Designing a minibinder against a DUF4625 domain-containing protein

The binder covers a surface made mostly of β-strands on the target, a DUF4625 domain-containing protein from Bacteroidota. Hydrophobic side chains lie there among polar and acidic ones.

Target sequence: MKSISKRPLSTVMVISLGILFLASCKKPNDNPDNGNKISMKITVTVTGADQNDQVDFQVSAANHDASQYGAPVWKMNGISQGNQNSIIIDEKSFIGTTKTYVFETVKPFDFGELSITVVNLEGGPIAASYKTEVNGRVETNENVAVAADQSHNKMFTYGSNK

Starting binder, 82 residues: KKRKIFEMLLSNFFKNTDVEFPDDSEEGKQFKKFIKNPLKQQVIHQFKRHGLVIPDSLADLIVELALENEDDVEEILEYFEN

The two are predicted to dock like this:
Amino acid sequence: MKSISKRPLSTVMVISLGILFLASCKKPNDNPDNGNKISMKITVTVTGADQNDQVDFQVSAANHDASQYGAPVWKMNGISQGNQNSIIIDEKSFIGTTKTYVFETVKPFDFGELSITVVNLEGGPIAASYKTEVNGRVETNENVAVAADQSHNKMFTYGSNK
Amino acid sequence: KKRKIFEMLLSNFFKNTDVEFPDDSEEGKQFKKFIKNPLKQQVIHQFKRHGLVIPDSLADLIVELALENEDDVEEILEYFEN
Repeated sequence: MKSISKRPLSTVMVISLGILFLASCKKPNDNPDNGNKISMKITVTVTGADQNDQVDFQVSAANHDASQYGAPVWKMNGISQGNQNSIIIDEKSFIGTTKTYVFETVKPFDFGELSITVVNLEGGPIAASYKTEVNGRVETNENVAVAADQSHNKMFTYGSNK
Repeated sequence: KKRKIFEMLLSNFFKNTDVEFPDDSEEGKQFKKFIKNPLKQQVIHQFKRHGLVIPDSLADLIVELALENEDDVEEILEYFEN
């Protein structure tokens, strides 16, 4: 048994913008400056997953203040997902034929996030595609095939910083 | 058996968080504060779906290690084993 409490490296600056979740300020009552906010459309498609695989997609959106609490945040395939700022779907949502899910924010937000985990334990490859449009512009567009005994892990953040 | 699943899930989570996290800047601190809760929800979800309910304090530790880009799986397992 070895000690692996090694610090492999210092955290490097991430330019993408997690700043606004910190609520360092704020106009708690309105969002008059929607020009600094983003609308997101996240499209995910998976083929070949079964119940023994791990397929997780997490989408998150938040304002720098609490203005999203108690109000809708996400639609999935046109259907409101309630008021949660983060939605996770997993392999149960992708079993069967090819499945595609489209997540859309119901209004502009200060900040967004997409996380993907695909673990293929056995069988044929799992094909995963995911695309994020921020204010209509494609920011993330990935296509991967994950073979048996392999995994794919990614996290993306989105904000109004230009 | 459950330990093996635990190790696999933990390893995959640290691969997902193998990104550049800022450390000491004001932007970096604010980013880390933002991403903590999504990461915690993610780790709790990943374990729960495999029938593993981890203590809240262990989830916090896993997230803190991920934000420091540490992946000491053996240290976390020692915590889990007492």

At the start, the binder's helix 2 makes most of the contacts, helped by helix 1 and the loop between them. All structures and outcomes here come from computation, not from experiment. Each step alters the parent sequence, meaning the best design so far. Target residues are identified as such; all others are the binder's.

Step 1. Pick the right word for the Gln41Lys/His50Arg variant's predicted binding: stronger or weaker? Result: Stronger, and it becomes the parent sequence. Both original helix 2 residues only graze the target. In a shifted pose, Lys41 hydrogen-bonds to the backbone of target Ser86 and lies against target Ile88, while Arg50 remains peripheral. Lysine's long chain and charged tip seem suited to this spot, though neither change is tested alone.

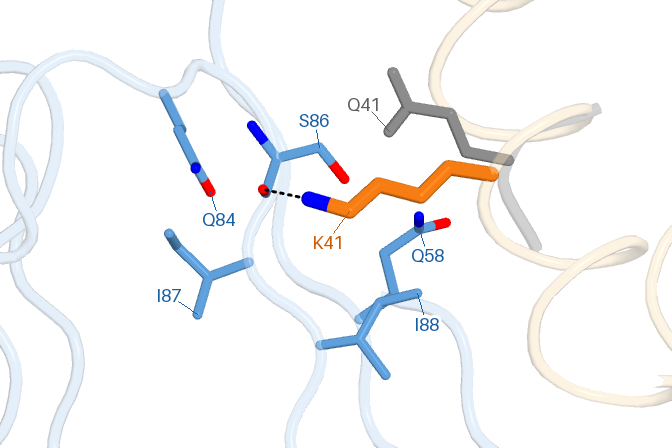
Gln41Lys near target Gln58, Ser86 and Ile88, with the old side chain gray, the new one orange and target residues blue. Each close-up shows one of several predicted models, with close polar atoms joined by dashes; a bond that most other predictions lack is treated as absent in the text.

Step 2. Would you keep the Phe14Tyr/Glu20Thr variant or drop it? Result: Drop it; predicted binding suffers. Position 14 in helix 1 has no lasting target contact before or after. In the loop, Glu20 has none either, and Thr20 only brushes target Thr11, Val14 and Ile15. The pose shifts and Gln42 gains packing against target Gln58, so the contacts do not explain the decline.

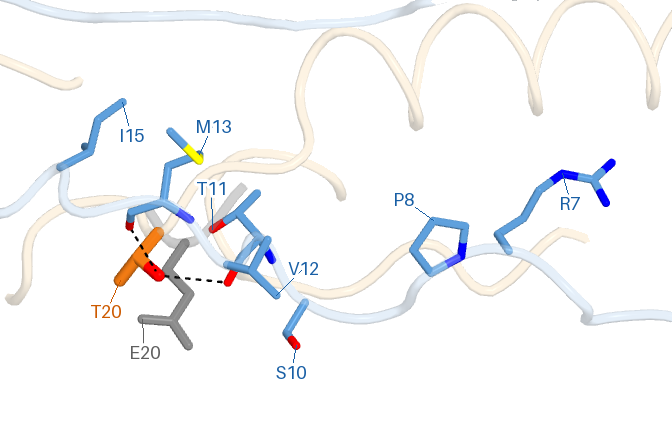
Glu20Thr with target Thr11, Val12 and Ile15.

Step 3. Would the Arg3Trp/Gln46Gly variant hurt the binder's grip on the target? Result: Yes, it is predicted to weaken binding greatly, and is dropped. It cannot be placed reliably on the target. In the parent sequence, Gln46 hydrogen-bonds to target Thr117, whereas Arg3 in helix 1 makes no persistent contact. Glycine removes the polar side chain and may loosen helix 2, although the tryptophan could also contribute.

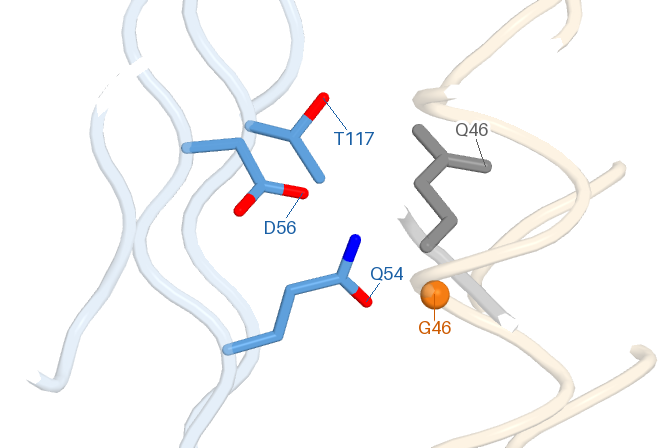
Gln46Gly with target Gln54, Asp56 and Thr117.

Step 4. If Gln30Ala were made, would binding to the target suffer? Result: No, modelled binding actually improves, and the change is kept. Gln30 in helix 2 rests against target His64. With the pose adjusted, Ala30 meets both that residue and target Phe111. A small, helix-favoring side chain probably lets the binder settle against these rings.

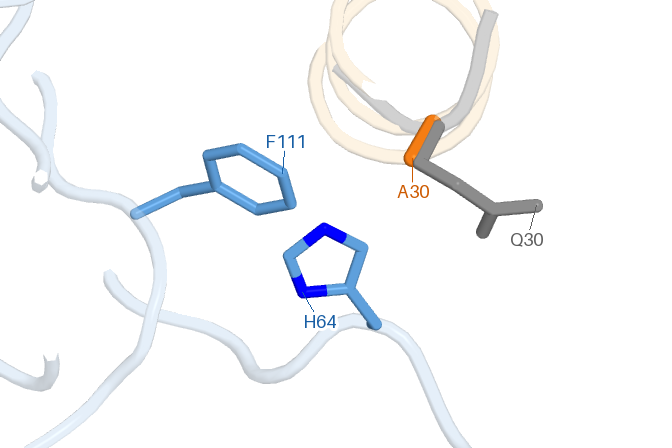
Gln30Ala with target His64 and Phe111.

Step 5. Categorise Leu39Met/Arg49His/Arg50Lys/Glu68Phe: affinity-enhancing, affinity-reducing, or affinity-neutral? Result: Strongly affinity-reducing in prediction, so the parent sequence stays. No dependable binding arrangement emerges. Beforehand, Arg49 in helix 2 forms salt bridges with target Asp90 and Glu91, and Leu39 touches target Met155; Arg50 and Glu68 make little or no contact. Histidine, shorter and mostly uncharged, is unlikely to preserve those bridges, but it is only one of four changes.

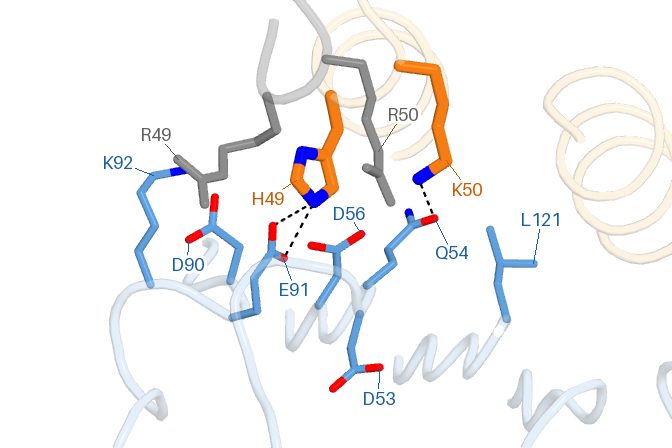
Arg49His/Arg50Lys with target Gln54, Asp90 and Glu91.

Step 6. Is the Glu20Trp/Glu27His variant's predicted binding stronger or weaker? Result: Much weaker, and it is discarded. Its position on the target is uncertain. In the parent sequence, Glu27 in helix 2 hydrogen-bonds to target His64 and leans on target Phe111, while Glu20 has no regular partner. Either disturbing that patch or adding a bulky ring to the loop could be responsible.

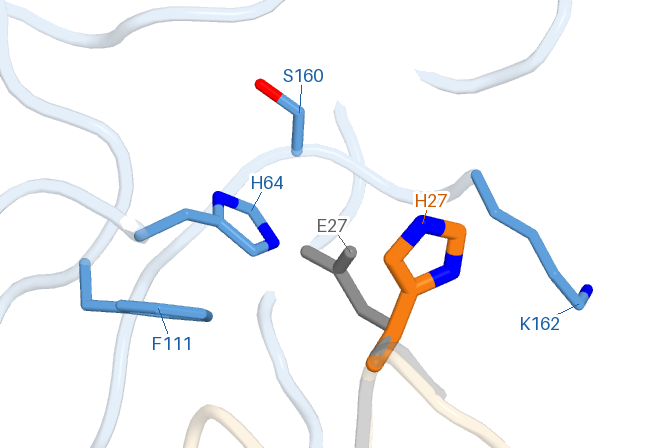
Glu27His, laid onto the earlier design's pose, with target His64 and Phe111.

Step 7. Would you keep the Asp18Asn/Gln42Arg variant or drop it? Result: Drop it; computed binding weakens. Loop position 18 only skims the target either way. Gln42 in helix 2 hydrogen-bonds to target Gln58 and Ser115, whereas Arg42 lies against the former and bonds to target Thr117. As the pose shifts, Gln46 loses its own bond to that threonine and Phe21 leaves target Met155. These losses may outweigh the new bond.

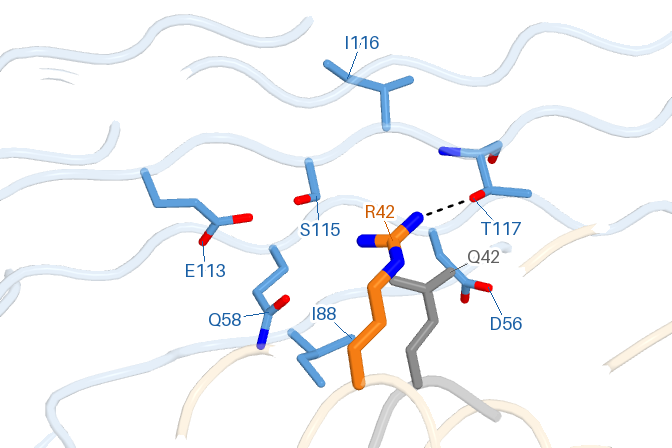
Gln42Arg with target Gln58, Ser115 and Thr117.

Step 8. Would Phe14Ile/Glu20Arg/Phe34His/Ala66Val hurt the binder's grip? Result: Yes, predicted binding falls sharply, and the variant is rejected. It finds no convincing pose. Of the replaced residues, only Phe34 in helix 2 consistently meets the target, covering target Ser60 to Ala62 and Phe111 to Glu113. A smaller, more polar histidine may cover that patch poorly, though the other changes could affect the binder's fold.

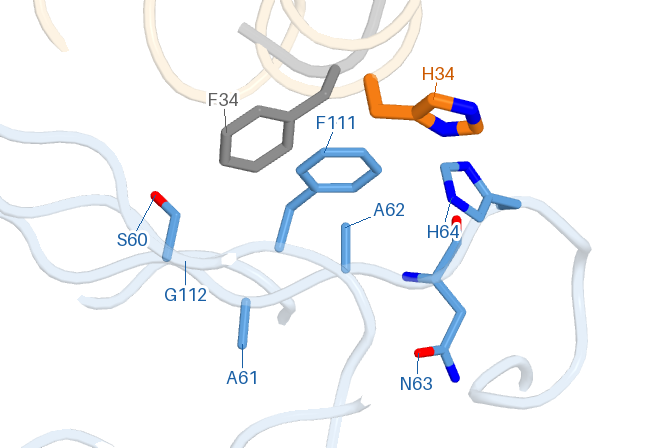
Phe34His with target Ser60, Ala62 and Phe111.

Step 9. If Thr17Val were made, would binding suffer? Result: Yes, it is expected to, so Thr17 stays. This loop threonine has no stable target contact, and valine only grazes target Met155. The pose moves: Phe21 loses its packing on that methionine, and Asn16 trades a hydrogen bond to the backbone of target Ile116 for contact with target Asn153. The threonine hydroxyl may help shape the loop and position its neighbors.

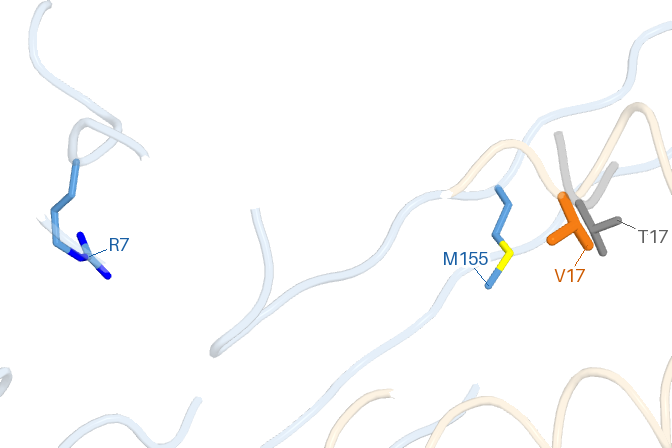
Thr17Val with target Arg7 and Met155.

Step 10. Is Lys15Gln/Phe31Gln/Gln42Asn/Arg50Phe affinity-enhancing, affinity-reducing, or affinity-neutral? Result: Severely affinity-reducing as modelled, and it is set aside. No trustworthy complex is obtained. In the parent sequence, Lys15 touches target Asn153, Phe31 sits against target Phe111 and Thr157, and Gln42 bonds to target Gln58 and Ser115; Arg50 is marginal. Losing the aromatic ring at 31 and shortening the side chain at 42 are both plausible causes.

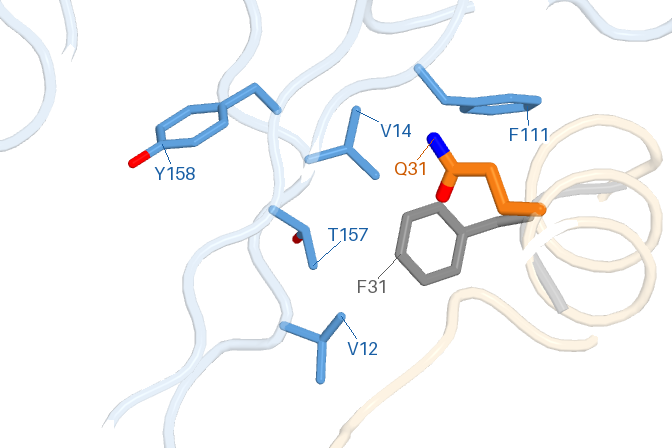
Phe31Gln, laid onto the earlier design's pose, with target Phe111 and Thr157.

Step 11. Pick the word for the Asn16Ser/Pro38Ile/Gln42Arg/Asn69Pro variant's predicted binding: stronger or weaker? Result: Stronger, and all four changes carry forward. Arg42 retains glutamine's bonds to target Gln58 and Ser115 and adds a salt bridge to target Glu113. Ile38, replacing a proline within helix 2, newly reaches target Glu113 and Met155. Ser16 gives up hydrogen bonds to the target backbone, and Pro69 in a loop loses target Arg7. The shifted pose also costs some packing by Lys15, Phe21 and Ile35, but in helix 1, Lys4 now pairs with target Asp149, and Ile5 and Met8 meet target Val119. Since Gln42Arg was part of a losing variant in step 7, its value probably depends on the accompanying changes.

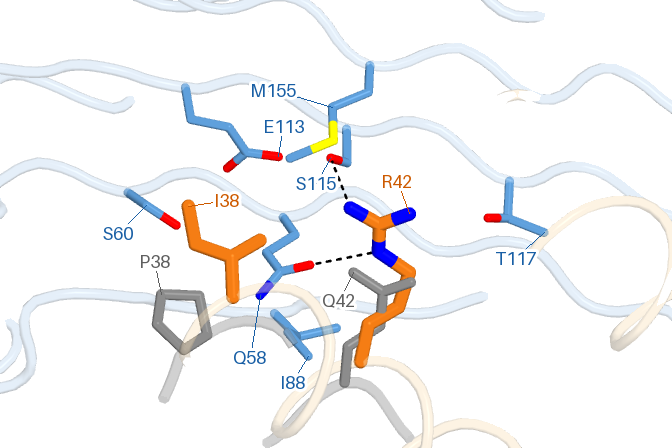
Pro38Ile/Gln42Arg with target Gln58, Glu113, Ser115 and Met155.

Step 12. Would you keep Lys4Tyr/Asp18Phe/Phe34Thr/Lys41Thr or drop it? Result: Drop it; predicted binding suffers badly. The variant has no well-defined pose. Asp18 lacks a steady partner, but the other changes remove the charge that pairs with target Asp149, the ring beside target Phe111, and the lysine that reaches target Ser86 and Ile88. Any of these could matter.

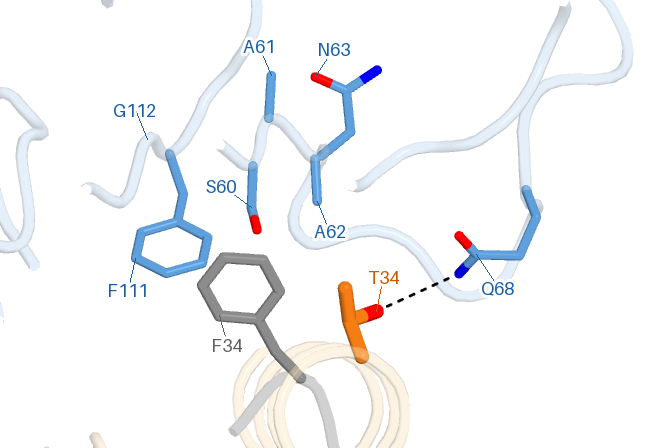
Phe34Thr with target Ser60, Ala62 and Phe111.

Step 13. Would Asn12Lys/Glu27Trp/Phe34Leu/Glu75Trp hurt the binder's grip? Result: Yes, computed binding is far weaker, and the parent sequence stands. The variant's placement is unresolved. Beforehand, Asn12 in helix 1 hydrogen-bonds to target Ser151 and Asn153, Glu27 touches target His64, and Glu75 in helix 4 has no lasting contact. Leucine keeps position 34 hydrophobic but lacks a flat ring, so shape may matter there, although this step cannot isolate it.

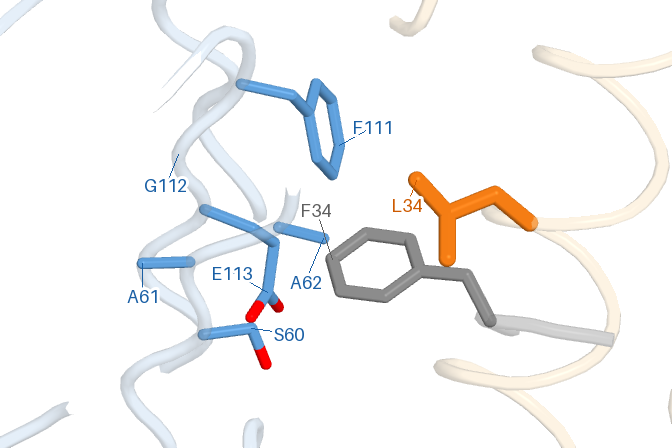
Phe34Leu with target Ala62, Phe111 and Glu113.

Step 14. If Glu27Tyr/Arg42Lys/His45Tyr/Pro69Val were made, would binding suffer? Result: Yes, heavily in prediction, and none of the changes is kept. Lys42 loses arginine's hydrogen bonds and its bridge to target Glu113. Tyr27 exchanges target His64 for target Pro28, Asp110 and Phe111, Tyr45 retains a bond to target Asp90, and position 69 stays unengaged. The new pose gives Gln46 and Arg49 extra contacts but takes some from Met8, Asn12 and Ile38. Positive charge alone may be insufficient at 42, where arginine's branched tip can serve several partners.

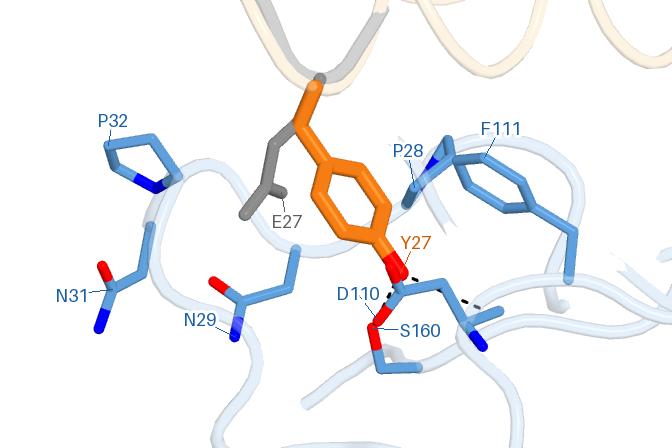
Glu27Tyr, with the old binder laid onto the new pose, near target Pro28, Asp110 and Phe111.

Step 15. Categorise Pro22Asp/Glu27Ile: affinity-enhancing, affinity-reducing, or affinity-neutral? Result: Predicted to be affinity-enhancing, and both changes are kept. Glu27 touches only target His64, while Ile27 also reaches target Phe111 and Asn161. Loop position 22 loses a faint contact with target Lys162, and Ile38 parts from target Met155. A compact hydrophobic side chain beside the target's rings is the likelier benefit, though Asp22 may contribute.

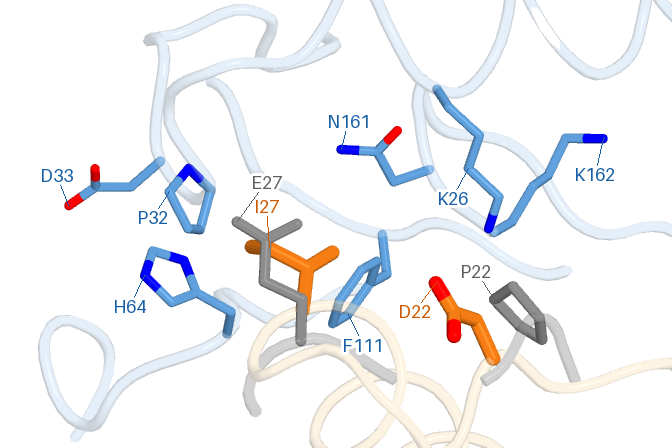
Pro22Asp/Glu27Ile with target His64, Phe111, Asn161 and Lys162.

The best design is the one from step 15, with a confidently modelled interface and far better predicted binding than the start. It carries Asn16Ser/Pro22Asp/Glu27Ile/Gln30Ala/Pro38Ile/Gln41Lys/Gln42Arg/His50Arg/Asn69Pro.

Final sequence: KKRKIFEMLLSNFFKSTDVEFDDDSEIGKAFKKFIKNILKKRVIHQFKRRGLVIPDSLADLIVELALEPEDDVEEILEYFEN

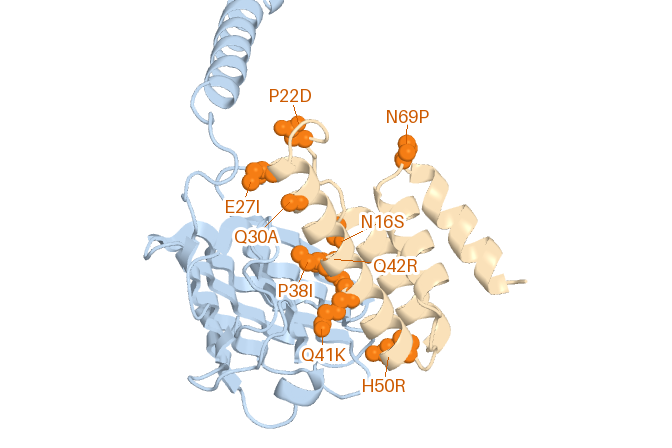
The final complex, with the target pale blue, the binder pale orange and side chains that differ from the start as orange spheres.

The predictions favor a helix 2 whose contact face begins hydrophobic and ends polar. Around target His64 and Phe111, they favor Ile27, a small Ala30, and aromatic Phe31 and Phe34, with Ile35 and Ile38 extending the packing. Further along, long polar or basic side chains suit the surface: Lys41 at target Ser86, Arg42 at target Gln58, Glu113 and Ser115, Gln46 at target Asp56 and Thr117, and His45, Arg49 and Arg50 by the target's acidic Asp90 and Glu91. Helix 1 adds a salt bridge from Lys4, hydrophobic packing from Ile5 and Met8, and hydrogen bonds from Asn12.

Only Gln30Ala and Thr17Val are tested singly, so most of these preferences are inferred. With that caution, the predictions argue against replacing Phe31 or Phe34, and against valine at 17, lysine or asparagine at 42, glycine at 46 and histidine at 49.